The binder covers a surface made mostly of loops on a putative tRNA (adenine(37)-N6)-methyltransferase, where exposed aromatic and aliphatic side chains lie among charged residues and accessible backbone groups.

Target sequence: MNHESYAFKQIGVIRTRFTSQEGTPIQACMASEETGTVEVFPDYADGLLDIEGFSHLHLIYAFHGVGTGALRVKPYLDTVEHGIFATRAPKRPNPVGLSVVRLLAVRGNILEIAGVDMLDGTPLLDIKPYIPSLDTRDADRIGWYADRLRREGVVLADGRFDSKVER

The starting design is a helical minibinder of 75 residues: SVLEELIEELKKMEFRGSMFEILEIAEKYYEKAKSEGKTEEAEILAEVLDEFEIFALGNKGLRLLIKKYKEFIAQ

The two are predicted to dock like this:
């Protein structure tokens, strides 16, 4: 049985700078938001018409660099395997990432953004507006992440700590 | 230390590697720490590796590594 492949174009690059090596205090790097830019390539920049009207955007991006995809993954801190689709792990059949960011400003083909967790140089595949009535759901079960996030909750992007429970 | 060797290798790349490149490098040092019996460093690296692998949070994982290294050398 043949399954079709689908090719997607890179439309831009996500830029983030790791600033701690230049003497920036680590506490500033641990703040709840990280800023960066999305540079949309000139060939696609016309697609940014009206983008400034949205405060939040979905970014769809690649975990680039070849890794062999897998259907199972085992966390380094745990002994239990999970199916890859029950995780956000990058070593998956299509190594695509998905994040919601805040749009701070638009300058031509460059979007200034906050809430960025992507590595510098991450290839951008697509942008969609975040629309709460379409995108927000009240999840009441988050699977095995519930226990793991409770244990890992001491190091959140916003710096808040409830307790530190390891293992 | 193994943590310092990892950070120096990442600094040579200006922290610009792909997620897969960073995972591969970090896993190498994790295995080195285990083979040398450096248990505390291995546990730190396991925590950092999970930020990359489980949460897919590249910059958060790098920030965690730096934080843990600074804590490690201060003890």

Binder helix 2 lies against target F63, P90 and L119, helix 3 runs past target Y76 and W144, and helix 4 meets target F18 and D117. All structures and outcomes here come from computational prediction, and none from experiment. Each variant is compared with the parent sequence, the best design up to that point.

## Variant 1: R63→N

R63→N, in helix 4, leaves predicted affinity about the same. Arginine forms salt bridges with target E34 and D117, whereas asparagine touches target M30 and hydrogen-bonds to E33. The new contacts may offset the old, and the parent sequence stays.

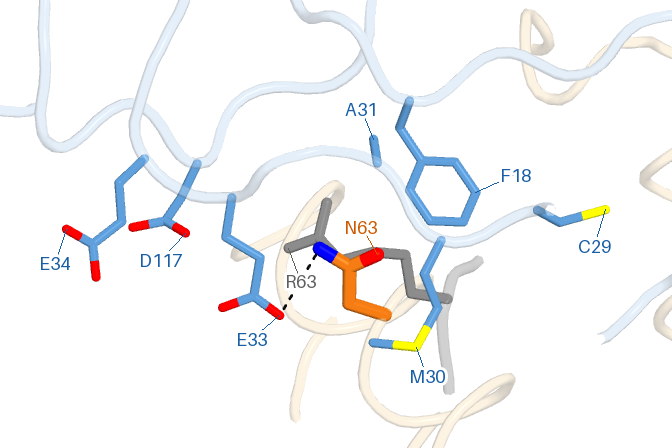
R63→N, with the old side chain gray, the new one orange, and target residues including E33, E34 and D117 blue. Each close-up shows one of several predicted models, with close polar atoms joined by dashes; a bond that most other predictions lack is treated as absent in the text.

## Variant 2: Y30→A

Computed binding holds steady with Y30→A in helix 2, which is not kept. Alanine gives up the ring's contact with target Y76, but other binder residues still surround that tyrosine, which may make the loss affordable.

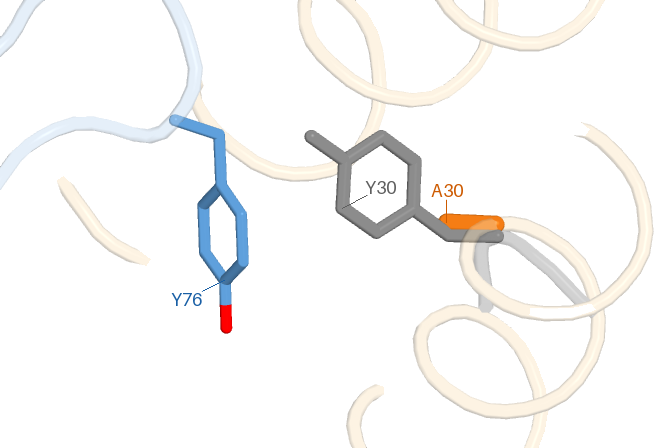
Y30→A beside target Y76.

## Variant 3: F55→D

With F55→D in helix 3, predicted affinity rises. Phenylalanine rests against target Y145, R148, L149 and E152; aspartate trades these contacts for a salt bridge to target R88. With two target arginines nearby, a carboxylate plausibly suits this patch better than a nonpolar ring. D55 joins the parent sequence.

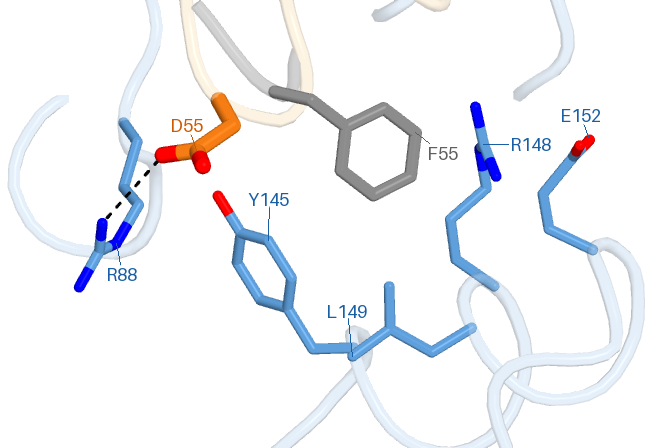
F55→D among target R88, Y145, R148 and E152.

## Variant 4: E27→Y

The modelled interaction gets weaker with E27→Y in helix 2. Tyrosine touches target Y76 but does not reproduce glutamate's hydrogen bond to it, and binder D55 loses its salt bridge. Either loss could contribute, and E27 stays.

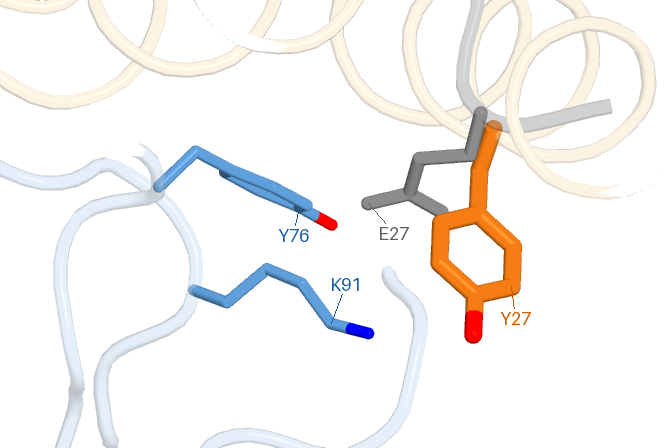
E27→Y near target Y76 and K91.

## Variant 5: E53→A, A56→G, N59→L

Together, E53→A, A56→G and N59→L score above the parent sequence. The first two, in helix 3 and the following loop, largely withdraw from target Y76 and A89, and from F63 and P90, respectively. In helix 4, leucine replaces asparagine's hydrogen bonds to target T16 and M118 with packing, keeping the backbone bond to D117. Leucine is cheaper to bury than an amide, but no single substitution can take the credit. All three carry forward.

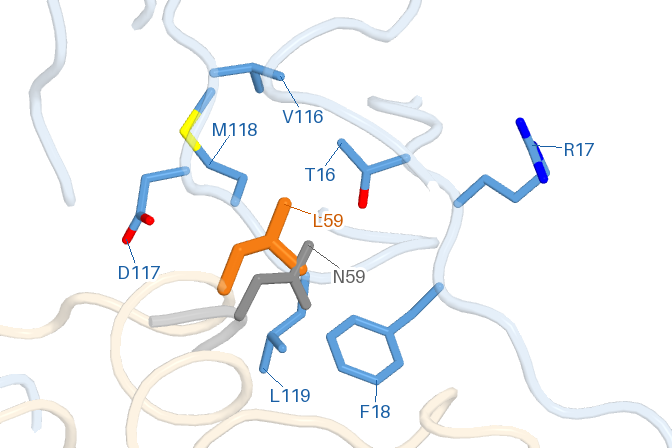
N59→L among target T16, F18, D117 and M118.

## Variant 6: Y30→D

Y30→D makes no clear difference to computed binding and is set aside. Aspartate only grazes target Y76. As with alanine, the result suggests that this helix 2 position can do without its ring.

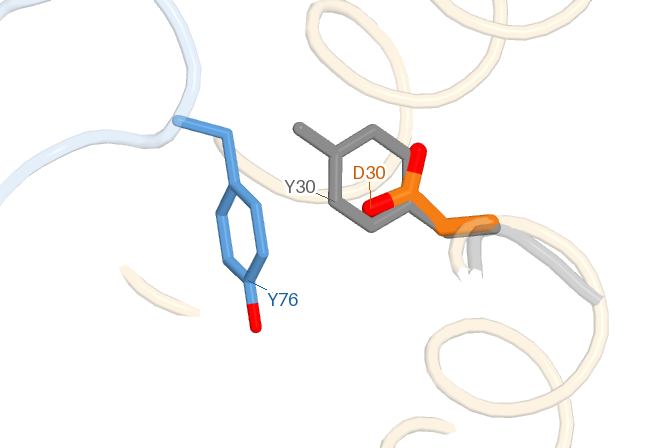
Y30→D beside target Y76.

## Variant 7: S18→I

Predicted affinity falls sharply with S18→I, in the loop before helix 2. Both residues touch target H64, but only serine's hydroxyl can hydrogen-bond to its backbone. Binder G58 also loses its bonds to target D117, so the branched side chain may disturb how the binder sits more widely. Serine stays.

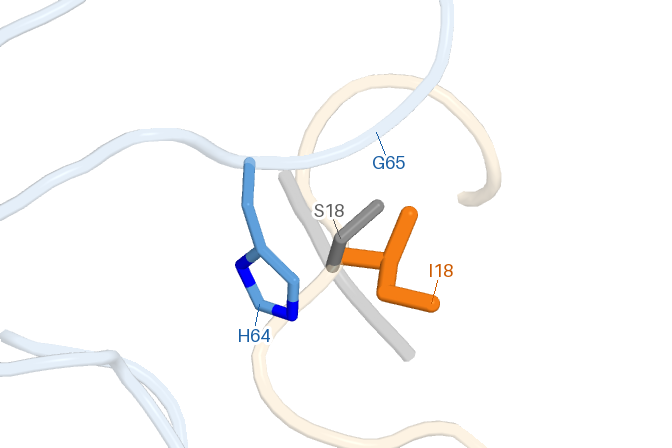
S18→I next to target H64 and G65.

## Variant 8: E51→A

Computed binding goes up with E51→A in helix 3. Glutamate sits close to target E152, while alanine merely brushes target R148, so relief of charge repulsion is a likely reason. Binder D55 also gains a hydrogen bond to target Y145, and binder L59 reaches target V116 and L119. A51 enters the parent sequence.

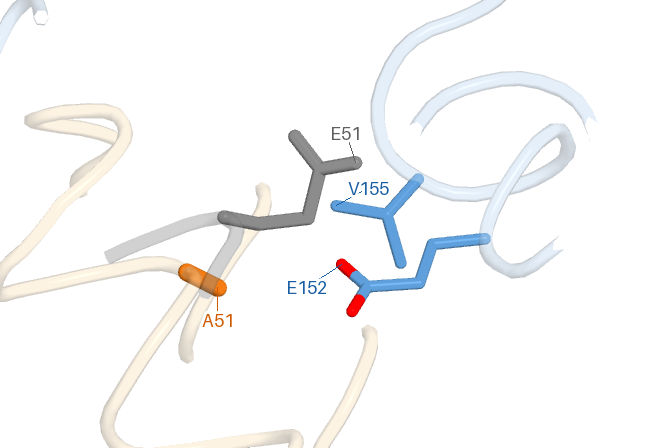
E51→A near target E152 and V155.

## Variant 9: G58→E

G58→E, at the start of helix 4, scores below the parent sequence and is dropped. Glutamate keeps the backbone hydrogen bond to target D117 and adds contacts with F63, M118 and L119. Extra contacts need not help: partly burying a carboxylate beside an aspartate may cost more than they return.

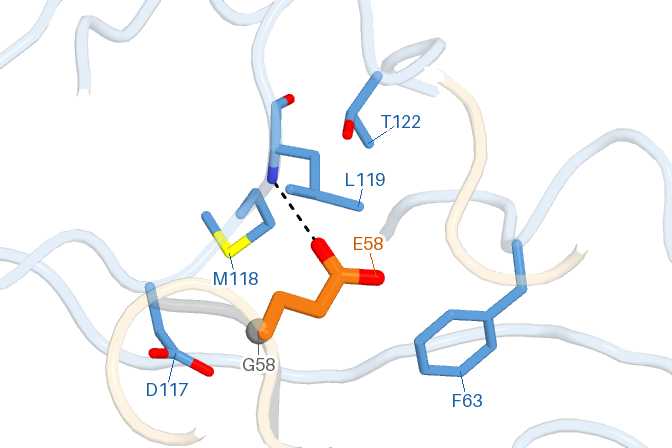
G58→E among target F63, D117, M118 and L119.

## Variant 10: G17→N

With the loop substitution G17→N, the modelled interaction weakens, so glycine remains. Glycine hardly reaches target L119 and asparagine has no stable partner, so local contacts do not explain the result. Binder L59 loses packing against target F18, E34 and V116, hinting at an indirect shift.

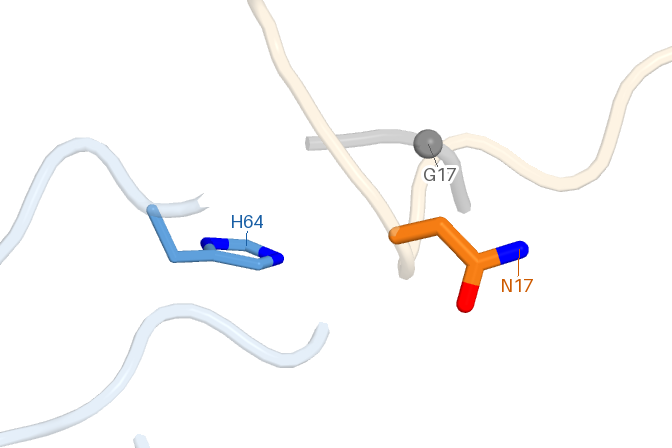
G17→N near target H64.

## Variant 11: M19→Y, A46→G, G58→E

The combination M19→Y, A46→G and G58→E scores about level with the parent sequence and is not adopted. In helix 2, tyrosine retains methionine's contacts with target F63, P90 and L119. In helix 3, glycine nearly loses touch with target Y76 and L77. Binder E58 makes the same contacts as it does alone, so its companions may compensate for it, though how is unclear.

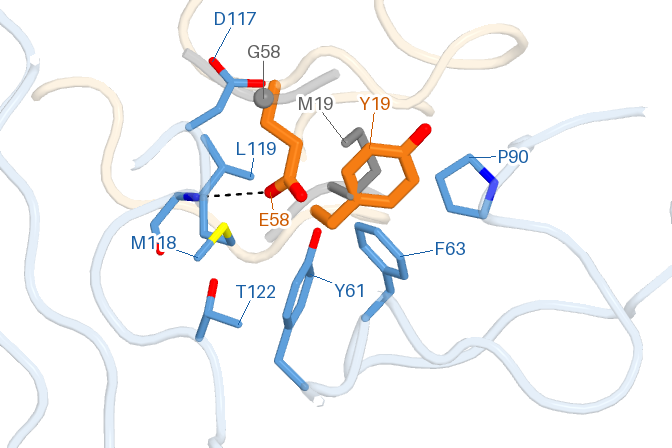
G58→E and M19→Y around target F63, P90, D117 and L119.

## Variant 12: A51→K, I54→Y, R63→I

Computed binding goes down steeply with A51→K, I54→Y and R63→I, and none is kept. Lysine brings positive charge near target R148. Tyrosine, in helix 3, loses isoleucine's contact with that arginine while reaching target K74 and T87. Binder I63 cannot maintain the salt bridge to target E34. Repulsion, bulk and lost charge pairing are all plausible costs that this variant cannot separate.

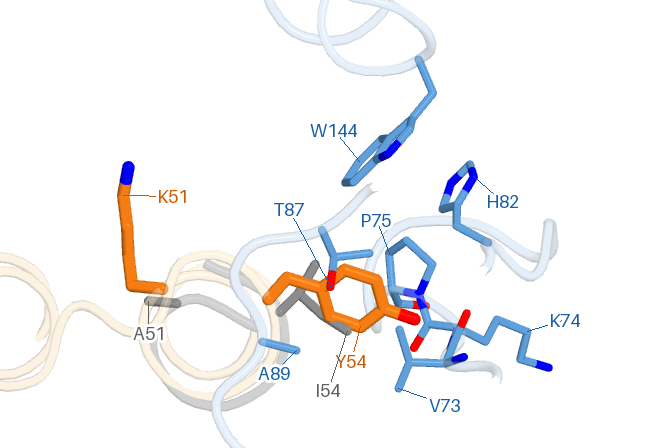
I54→Y and A51→K with target V73, K74, P75 and W144.

## Variant 13: E24→S

Predicted affinity is essentially unchanged by E24→S in helix 2. Neither side chain makes lasting contact with the target, which fits a position outside the interface. The parent sequence stands.

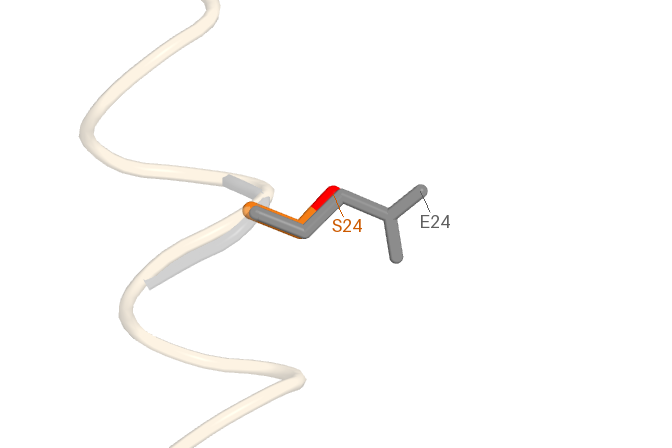
E24→S, with no target residue close enough to draw.

## Variant 14: K11→E, A53→D, I54→V

K11→E, A53→D and I54→V together weaken the modelled interaction and are discarded. The charge reversal in helix 1 removes a salt bridge to target E22, and the shorter valine no longer reaches target V73 or R148. Binder D53 and E27 both gain salt bridges to target K91, apparently without making up the difference.

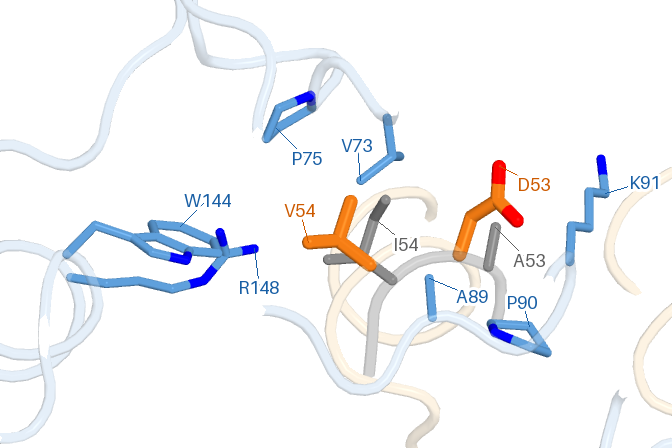
I54→V and A53→D near target V73, P75, K91 and W144.

## Variant 15: G58→P

With G58→P, predicted affinity falls, and glycine is retained. Proline lies against target D117, M118 and L119, but the backbone hydrogen bond to D117 disappears. Proline has no amide hydrogen to donate; since glutamate keeps that bond and also scores lower alone, crowding may matter too.

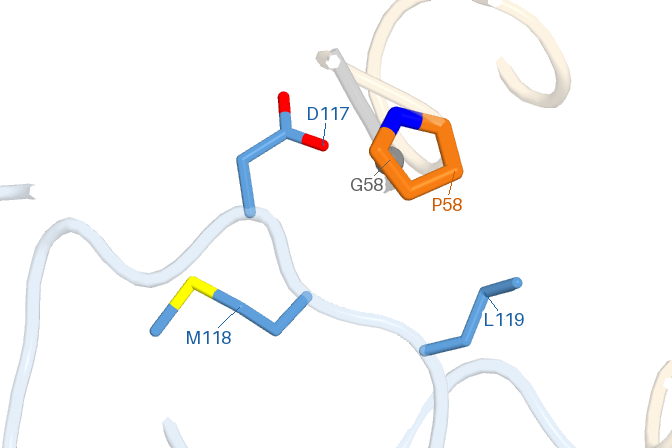
G58→P against target D117, M118 and L119.

## Variant 16: F20→D

F20→D, in helix 2, leaves computed binding roughly where it is and does not carry forward. Phenylalanine spreads across target F63, H64, G65, P90 and K91, while aspartate touches only G65 and V66. The contacts do not explain why so much packing is dispensable.

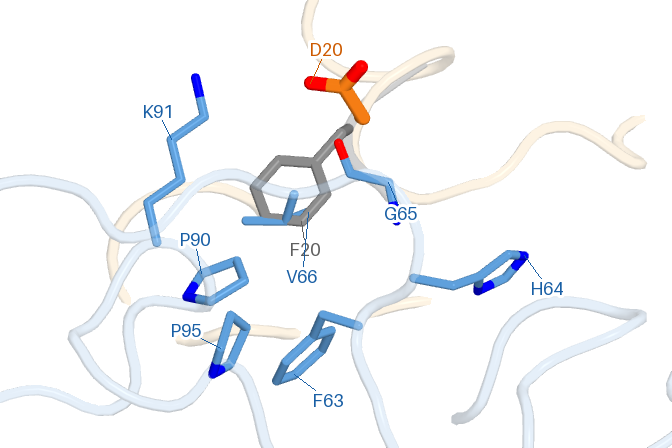
F20→D near target F63, G65, V66 and P90.

## Variant 17: I22→E

The modelled interaction gets much weaker with I22→E in helix 2, so isoleucine stays. Both side chains touch target L119, but glutamate puts a charge against a nonpolar surface, probably at a cost in lost hydration. Binder R16 also loses its salt bridge to target D120, and binder L59 its contacts with target F18 and E34.

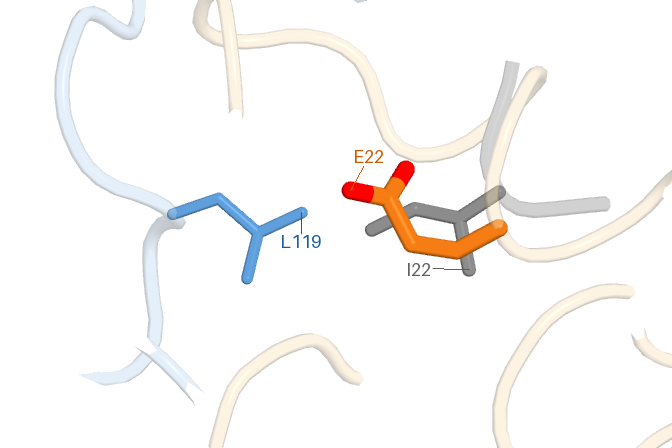
I22→E beside target L119.

## Variant 18: I54→V, G56→A, L59→A

Made together, I54→V, G56→A and L59→A score below the parent sequence and are not retained. Valine again loses target V73 and R148. Binder A56 settles against target F63, while binder A59 keeps only target D117 from leucine's broad set of partners. Reduced hydrophobic packing is a reasonable explanation, though no substitution is isolated.

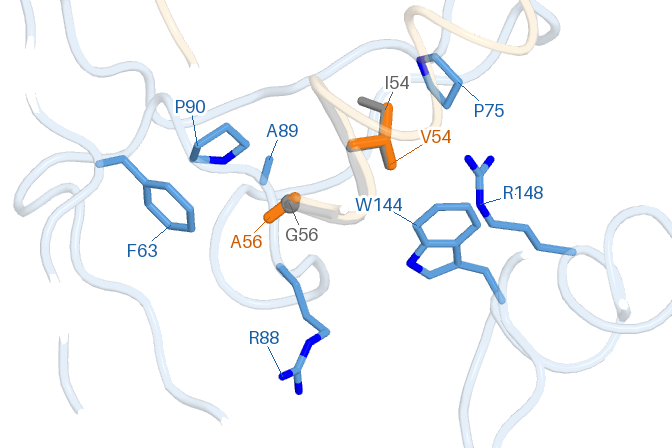
I54→V and G56→A with target F63, P75, W144 and R148.

## What the target wants

The best design carries E51→A, E53→A, F55→D, A56→G and N59→L, and its predicted affinity is far above that of the start.

Final sequence: SVLEELIEELKKMEFRGSMFEILEIAEKYYEKAKSEGKTEEAEILAEVLDAFAIDGLGLKGLRLLIKKYKEFIAQ

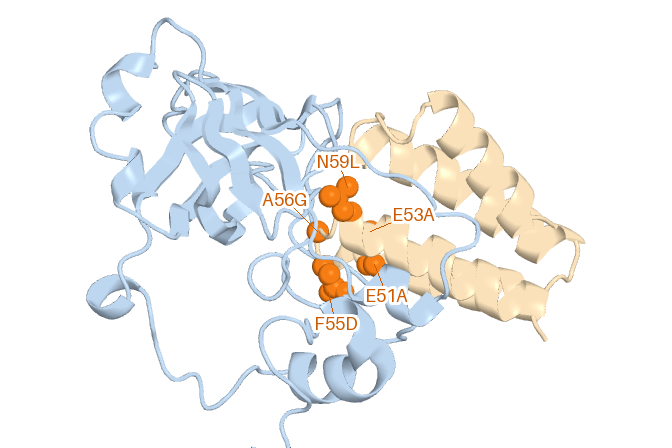
The final complex, with the target pale blue, the binder pale orange, and side chains that differ from the start as orange spheres.

The predictions favor aliphatic side chains at the main packing sites: binder I22 against target L119, binder I54 against target V73, P75 and W144, and binder L59 against target F18 and M118. Support for the last two comes only from combined substitutions.

Among polar contacts, they favor binder E27 for its hydrogen bond to target Y76, and binder D55, which in the final model pairs with target Y145 and R148. A small neutral residue suits binder position 51, near target charges of both signs. Binder G17, S18 and G58 are best left small, while positions 20, 24, 30 and 63 tolerate the single substitutions tried.

The models argue most strongly against a charge at binder position 22 or a bulky, branched residue at 18, and also suggest keeping like charges apart around position 51.